Client: The target is an ADF-H domain-containing protein from Ciona savignyi. Its surface mixes exposed hydrocarbon with charged side chains, so how does a binder cover the greasy parts without stranding the charges?

Target: MSANDAPLTGMELEMCTVDPKLLEISKKFRFRREKTTAAVTIKIQGETIVVDEEFDDITVEELAEELPDHSPRYMLYSYVLKHSDGRISYPLCFLSYSPEGCQLKNTVKFAGCRNALVKALGCGKVFSFRDKETLTEDWLKSQLSFFK

Starting 65-residue minibinder: EVEIFSPGEVREIMRNYRILRGQLAEMMRELAAGKDTPLLRQPIQYTIDILQEVERRMAEHAAAQ

Here is the predicted structure of the unmutated complex.
Amino acid sequence: MSANDAPLTGMELEMCTVDPKLLEISKKFRFRREKTTAAVTIKIQGETIVVDEEFDDITVEELAEELPDHSPRYMLYSYVLKHSDGRISYPLCFLSYSPEGCQLKNTVKFAGCRNALVKALGCGKVFSFRDKETLTEDWLKSQLSFFK
Amino acid sequence: EVEIFSPGEVREIMRNYRILRGQLAEMMRELAAGKDTPLLRQPIQYTIDILQEVERRMAEHAAAQ
Repeated sequence: MSANDAPLTGMELEMCTVDPKLLEISKKFRFRREKTTAAVTIKIQGETIVVDEEFDDITVEELAEELPDHSPRYMLYSYVLKHSDGRISYPLCFLSYSPEGCQLKNTVKFAGCRNALVKALGCGKVFSFRDKETLTEDWLKSQLSFFK
Repeated sequence: EVEIFSPGEVREIMRNYRILRGQLAEMMRELAAGKDTPLLRQPIQYTIDILQEVERRMAEHAAAQ
């Protein structure tokens, strides 16, 4: 069964439930045809993983500026990658940001839910970091270089 | 201010900690099976960092009791 056939109801994960709106948005990102950047930030609200904010035409550095200093976020990011041979690709990146010093129960829940969420959203390019300063275009390109 | 957890919070944190340790163990088995790529090493290191933070903060809580 493809992700396109998934019901729009919430999805139960081991630690969390995925809000149906997030499942819908992830589908839009996976089948996106626009040749521009786009992002959605994602947070855990109680036991539910929900959409936080949506962005069009946002750079990696601008996305990093949107991250709160003391609260974790997942992100879907549709990036425009120009390869050295002139090819252009549009990788869908799942980013996971977990700064130090958050409430411990939230930190461990956020880390524990990541893999199940990635599977539920159908993402293949997953990158995790703990400092918002890590999220730069150079870093993302370096991470993406491990995919051919 | 020293972080103190209620018994309910300790149970919740430790439940999720054990789940996260299980995820690490699975990734470590994949690494040992020869799937040694940066795509596997990075989430392994990230997970280790989180587990170490949990262990440190839970130890500080226990010492304050």

Consultant: It begins with two helices. Binder Ile13, Val54 and Met58 gather around target Leu104, while binder Glu9, Glu12 and Glu53 pair with target Lys105, Lys109 and Arg130. All structures and binding outcomes here are computed, not measured. Each design mutates the parent sequence, meaning the best binder so far.

Client: Are phenylalanine in place of Ile19 and tyrosine in place of Arg57 expected to increase affinity?

Consultant: No, a decrease is expected. Phe19, on the first helix, reaches target Met15 and Gly112. On the second, Tyr57 still touches target Leu104 but lacks arginine's hydrogen bond to the target's Cys102 backbone, a possible cost.

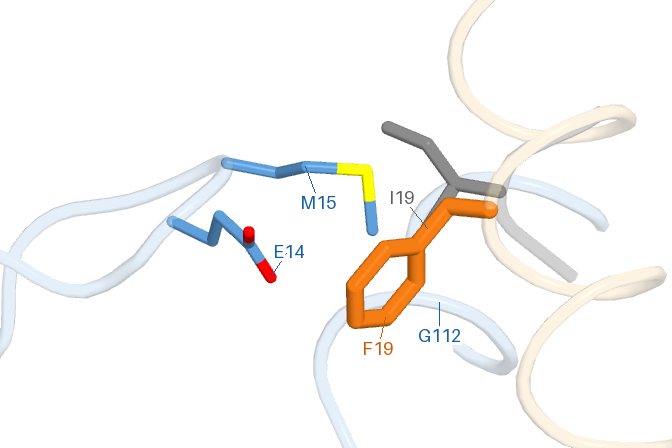
Phenylalanine in place of Ile19 near target Met15 and Gly112, with the old side chain gray, the new orange and target residues blue. Throughout, dashed lines are the polar contacts of just the one model drawn; the discussion ignores those that don't recur across predictions.

Client: With tyrosine in place of Glu9, alanine in place of Ile13, and phenylalanine in place of both Tyr17 and Ile19, does the binder attach better?

Consultant: No, it is predicted to attach far less well, and no reliable binding arrangement emerges. Removing both Glu9's charge and Ile13's bulk may undermine the hold on target Leu104 and Lys105.

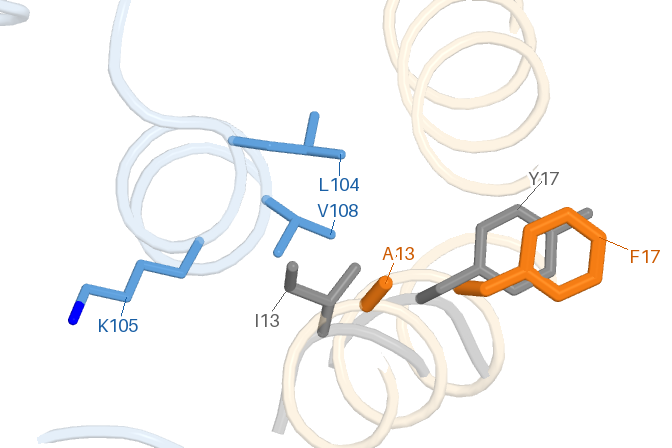
Alanine in place of Ile13 and phenylalanine in place of Tyr17, overlaid on the parent pose by target Leu104, Lys105 and Val108.

Client: Imagine phenylalanine in place of Leu39 and glycine in place of Arg57. How would affinity compare?

Consultant: Lower, by prediction. Phe39 meets target Phe146 and Phe147 just as leucine does. Glycine gives up the bond to target Cys102 and most contact with Leu104, and may loosen the helix.

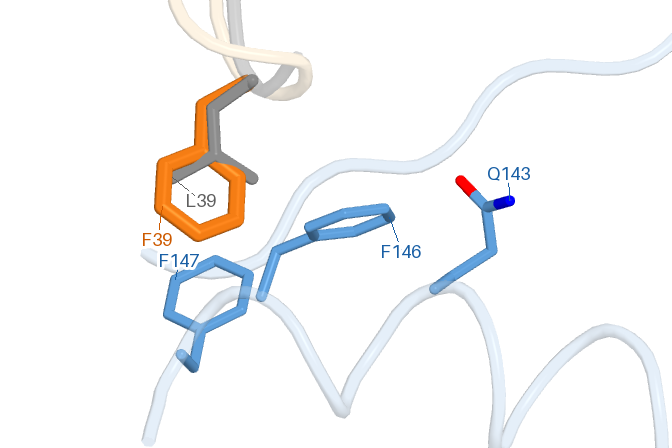
Phenylalanine in place of Leu39, beside target Phe146 and Phe147.

Client: Should lysine in place of Phe5 and glutamate in place of Tyr46 raise affinity?

Consultant: No change is expected. Lys5, in the opening loop, leaves target Leu104. Glu46 trades tyrosine's broad packing for a salt bridge with target Arg114 and a hydrogen bond to Ser128. The binder shifts, and gains may offset losses.

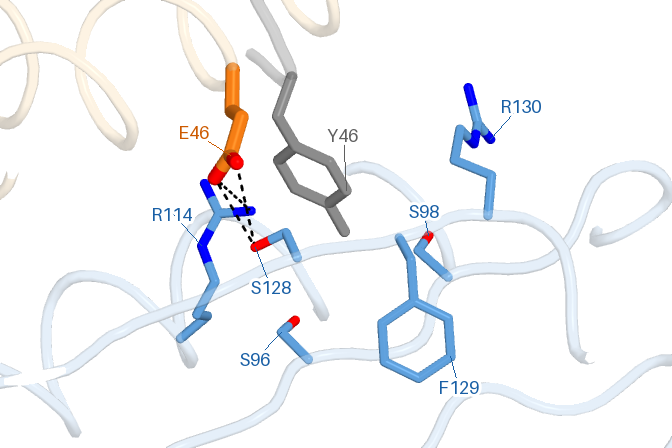
Glutamate in place of Tyr46, with target Arg114, Ser128 and Arg130.

Client: Is attachment better with arginine in place of Glu12, phenylalanine in place of Tyr17, methionine in place of Ile50 and aspartate in place of Glu53?

Consultant: No, it is modelled as weaker. Arg12 forfeits the salt bridge to target Lys109, and Met50 loses target Thr107. Asp53 keeps target Arg130 but misses the Gly101 backbone. Any of these could contribute.

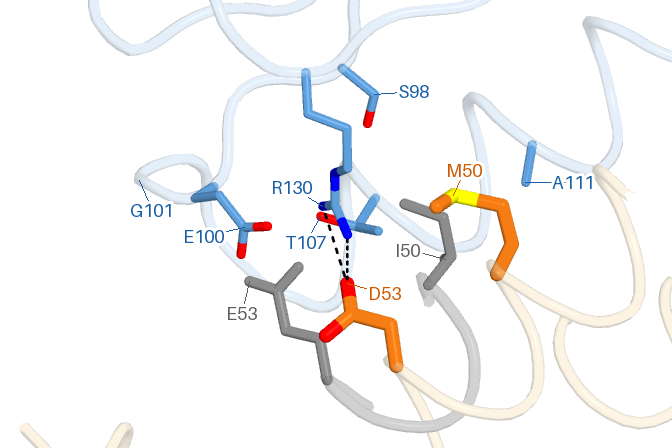
Methionine in place of Ile50 and aspartate in place of Glu53, near target Gly101, Thr107 and Arg130.

Client: How would tyrosine in place of Ile13 and glutamine in place of Asn16 compare?

Consultant: Predicted affinity is lower. Tyr13 adds target Val108 and a hydrogen bond to the Lys105 backbone, and Gln16 adds target Met15. However, the salt bridges to target Lys105 and Lys109 disappear, so the added bulk may displace useful pairings.

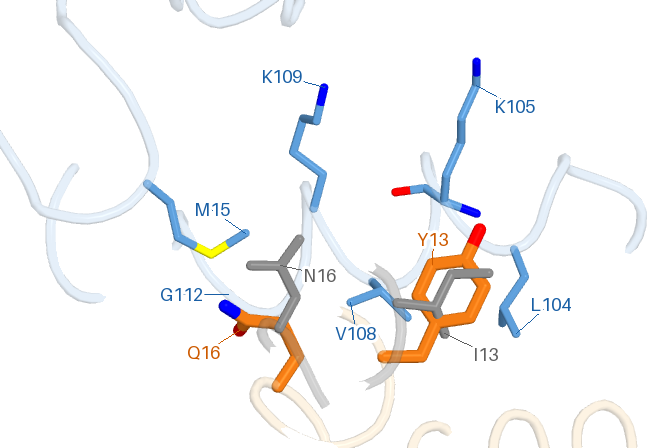
Tyrosine in place of Ile13 and glutamine in place of Asn16, by target Met15, Lys105 and Val108.

Client: Is an increase expected from phenylalanine in place of Glu9 and glutamate in place of Arg15?

Consultant: No, a large decrease is expected. Phe9 lies against target Lys105 but cannot balance its charge, while position 15 has little contact either way. Both designs with a ring at 9 fare badly, suggesting this lysine prefers an acid.

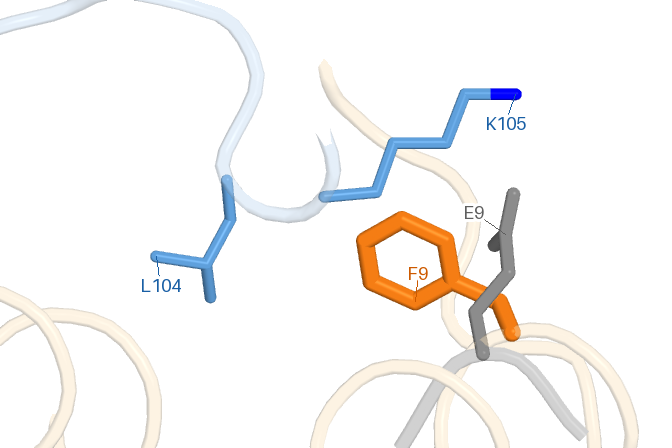
Phenylalanine in place of Glu9, beside target Leu104 and Lys105.

Client: With valine in place of both Ile50 and Arg57, does it attach better?

Consultant: No, about as before in the prediction. Val50 retains target Thr107 and Ala111, and Val57 retains Leu104 without the Cys102 bond. The binder repositions and its Gln23 bonds to target Asn115, so losing Arg57 can apparently be offset.

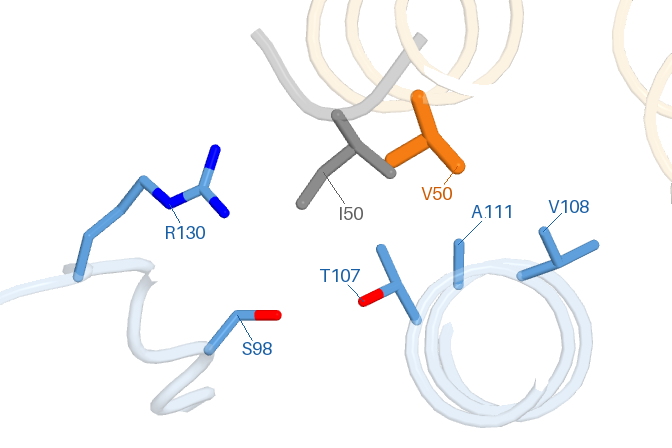
Valine in place of Ile50, near target Thr107, Ala111 and Arg130.

Client: Picture arginine in place of Tyr46 and glycine in place of Val54. Where does affinity land?

Consultant: Far lower, as computed. Arg46 abandons tyrosine's packing and brings positive charge close to target Arg130, while Gly54 hardly reaches target Leu104. Repulsion and lost hydrophobic cover are both plausible causes.

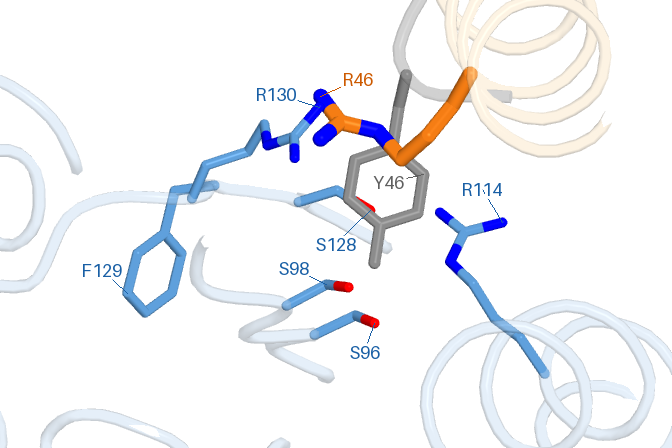
Arginine in place of Tyr46, near target Arg114 and Arg130.

Client: Are proline in place of Leu39 and aspartate in place of Glu53 expected to increase affinity?

Consultant: No, a decrease is expected. Pro39 holds target Phe147 but loses Phe146. Asp53, a carbon shorter than glutamate, again pairs with target Arg130 without reaching Gly101, so length may matter alongside charge.

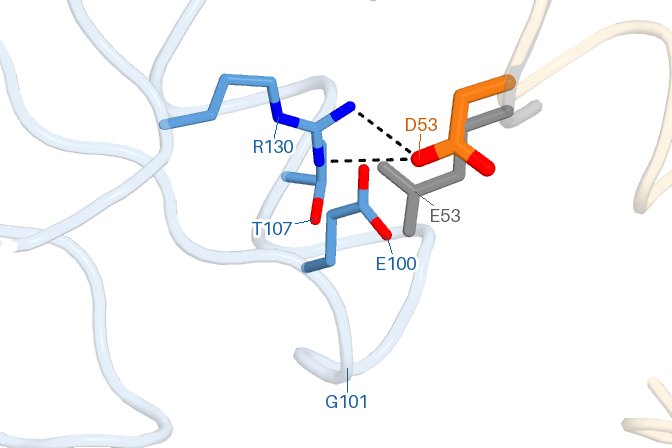
Aspartate in place of Glu53, with target Gly101 and Arg130.

Client: Does it attach better after lysine in place of Ile19 and glutamine in place of Thr47?

Consultant: Yes, it is predicted to attach better. Where isoleucine has no lasting contact, Lys19 forms a salt bridge with target Glu14 and rests on Met15. Gln47 finds no stable partner, making lysine the likelier contributor. Both mutations enter the parent sequence.

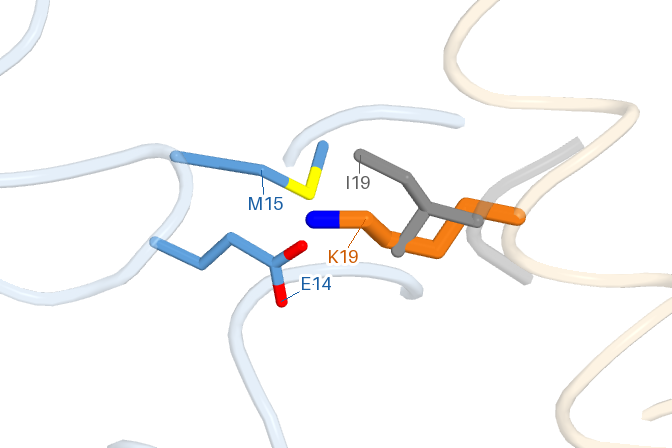
Lysine in place of Ile19, beside target Glu14 and Met15.

Client: Suppose we put isoleucine in place of Leu39 and threonine in place of Pro43. How would affinity compare?

Consultant: Higher, in the model. Ile39 adds target Phe127 to its contacts with Phe146 and Phe147. Thr43 only grazes target Arg114, as proline does, but may regularize the helix. Binder Gln23 also bonds to the target's Gly112 backbone. Both mutations carry forward.

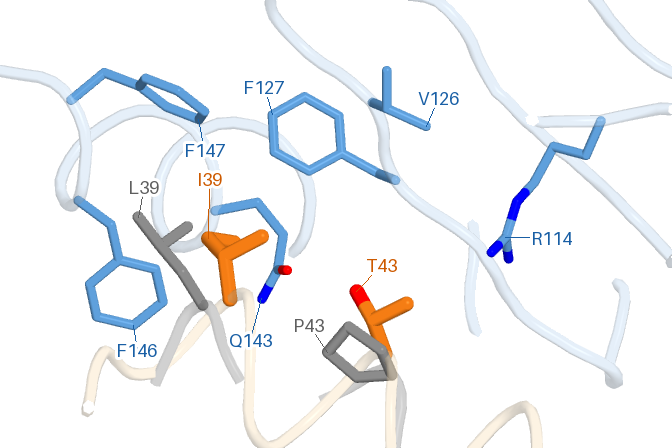
Isoleucine in place of Leu39 and threonine in place of Pro43, near target Arg114, Phe127, Phe146 and Phe147.

Client: Should alanine in place of Glu3 and tyrosine in place of Arg57 raise affinity?

Consultant: No, a large drop is expected. Ala3 loses only a faint touch on target Leu104. Tyr57 keeps Leu104 but loses target Gly101 and the Cys102 bond. Tyrosine again seems a poor substitute, though contacts hardly explain the drop's size.

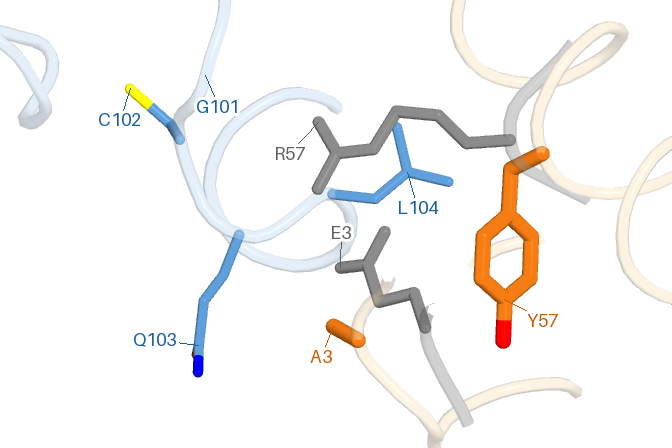
Tyrosine in place of Arg57 and alanine in place of Glu3, by target Gly101, Cys102 and Leu104.

Client: Is attachment better with phenylalanine in place of Pro38, histidine in place of Tyr46, tyrosine in place of Ile50 and tryptophan in place of Met58?

Consultant: No, it is predicted to be much weaker. His46 bonds to target Arg114 and Tyr50 reaches Ser98, but Trp58 leaves target Leu104 and Phe38 swaps target Phe146 for Phe147. The binder moves, perhaps unable to seat all these rings.

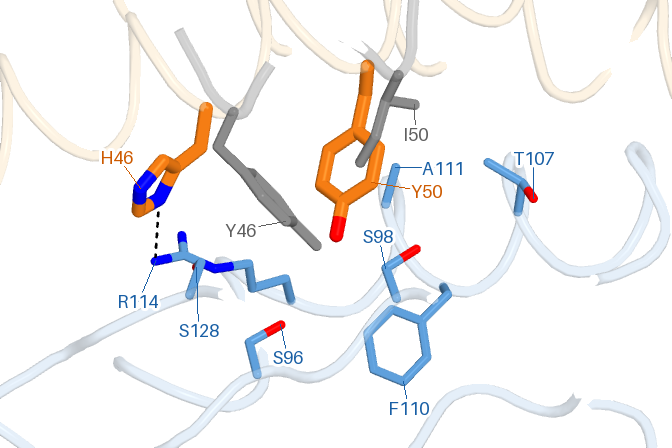
Tyrosine in place of Ile50 and histidine in place of Tyr46, near target Ser98, Ala111 and Arg114.

Client: Consider methionine in place of Phe5, aspartate in place of Glu9, leucine in place of Ile39 and threonine in place of Gln47. How would affinity compare?

Consultant: It is predicted to be higher. Asp9 forms a salt bridge with target Lys105, which Glu9 only brushes in this parent. The binder resettles: Leu39 moves to target Val126, Thr47 and Gln23 both bond to target Asn115, and Met5 largely leaves Leu104. No single mutation can be credited, and all four join the parent sequence.

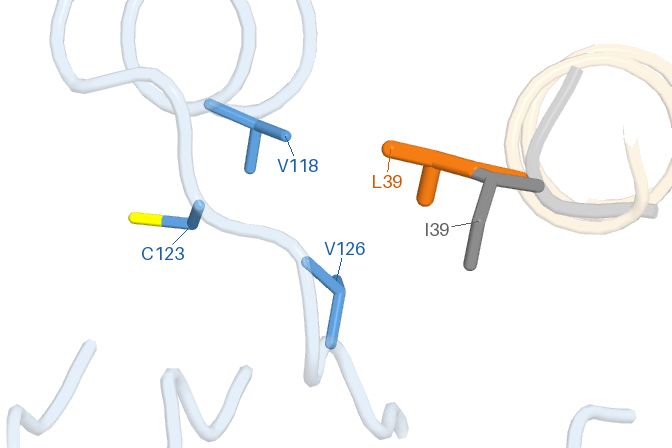
Leucine in place of Ile39 near target Val118 and Val126, with the old binder overlaid on the new pose.

Client: Is an increase expected from valine in place of Tyr46 and phenylalanine in place of Ile50?

Consultant: No change is expected. Val46 keeps target Arg114 but loses Ala111 and Ser128, while Phe50 adds target Ser98. One side chain shrinking as its neighbor grows may balance out.

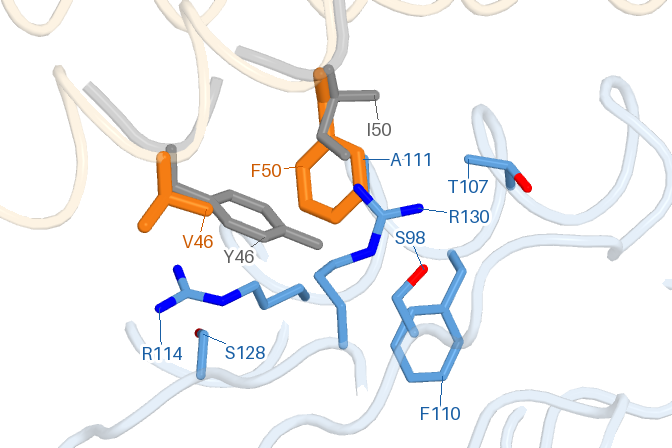
Phenylalanine in place of Ile50 and valine in place of Tyr46, near target Ser98, Ala111 and Arg114.

Client: With asparagine in place of Leu20 and glutamate in place of Gln23, does it attach better?

Consultant: No, far less well, by prediction. Asn20 sets a polar group against target Ala111. Glu23 retains target Asn115 but loses the Gly112 backbone bond, probably because it lacks glutamine's hydrogen donor. The bond from binder Thr47 to Asn115 also disappears.

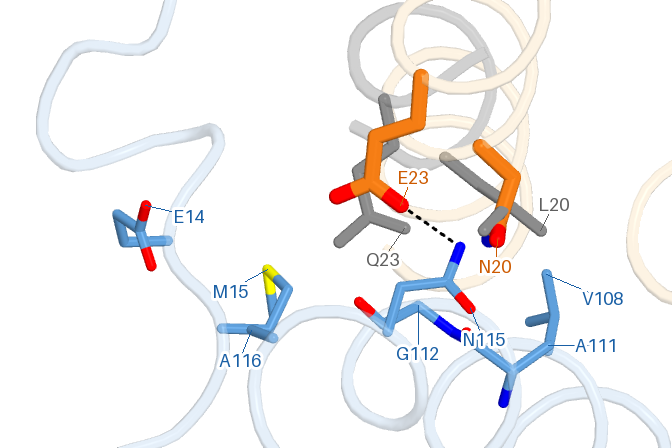
Glutamate in place of Gln23 and asparagine in place of Leu20, by target Ala111, Gly112 and Asn115.

Client: Imagine asparagine in place of Glu12, isoleucine in place of Asn16, serine in place of Thr47 and valine in place of Ile50. How would affinity compare?

Consultant: Lower, as modelled. Ile16 preserves contact with target Met15 and Val108, but Asn12 has no firm partner, Ser47 loses the bond to target Asn115, and Val50 loses target Thr107. Small losses may accumulate.

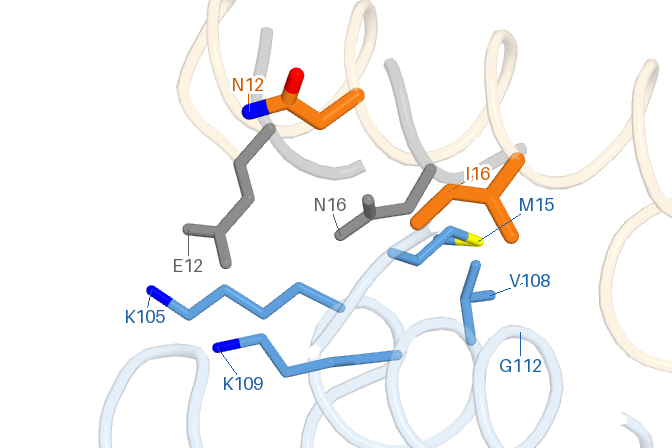
Isoleucine in place of Asn16 and asparagine in place of Glu12, near target Met15, Val108 and Lys109.

Client: Which design is best overall?

Consultant: The one carrying Met5, Asp9, Lys19 and Thr43, with Leu39 and Thr47 restored. It is predicted to bind far better than the start, with a confidently modelled interface.

Its sequence: EVEIMSPGDVREIMRNYRKLRGQLAEMMRELAAGKDTPLLRQTIQYTIDILQEVERRMAEHAAAQ

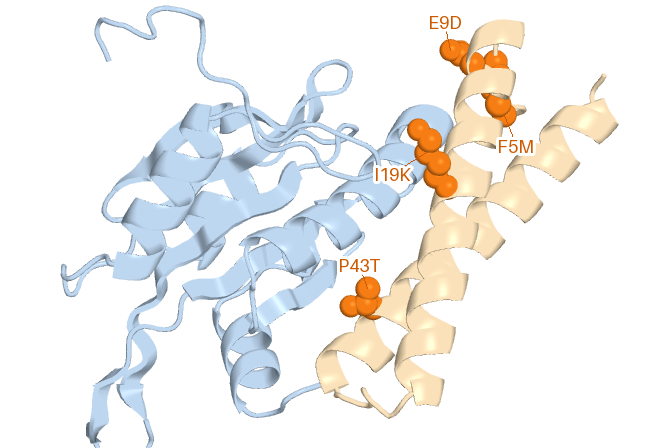
The final complex, with the target pale blue, the binder pale orange and side chains differing from the start as orange spheres.

Client: What does this target want from a binder?

Consultant: Mutations come in groups, so individual preferences are inferences. The predictions favor hydrophobic cover along the target's helix: binder Ile13, Val54 and Met58 around Leu104, and binder Leu20 and Ile50 on Ala111. Nearby, binder Leu39 covers target Val126, while position 46 tolerates tyrosine, glutamate or valine in suitable company.

Around that core, they favor an acid at 9 for target Lys105, glutamate at 53 for Arg130 and at 30 for Lys119, and lysine at 19 by target Met15. Binder Gln23 and Thr47 supply hydrogen bonds to target Asn115, and binder Arg57 supplies one to the Cys102 backbone.

They disfavor designs with aromatic rings at 9 or 57, arginine at 46, glycine at 54 or 57, aspartate at 53, or asparagine at 20 together with glutamate at 23.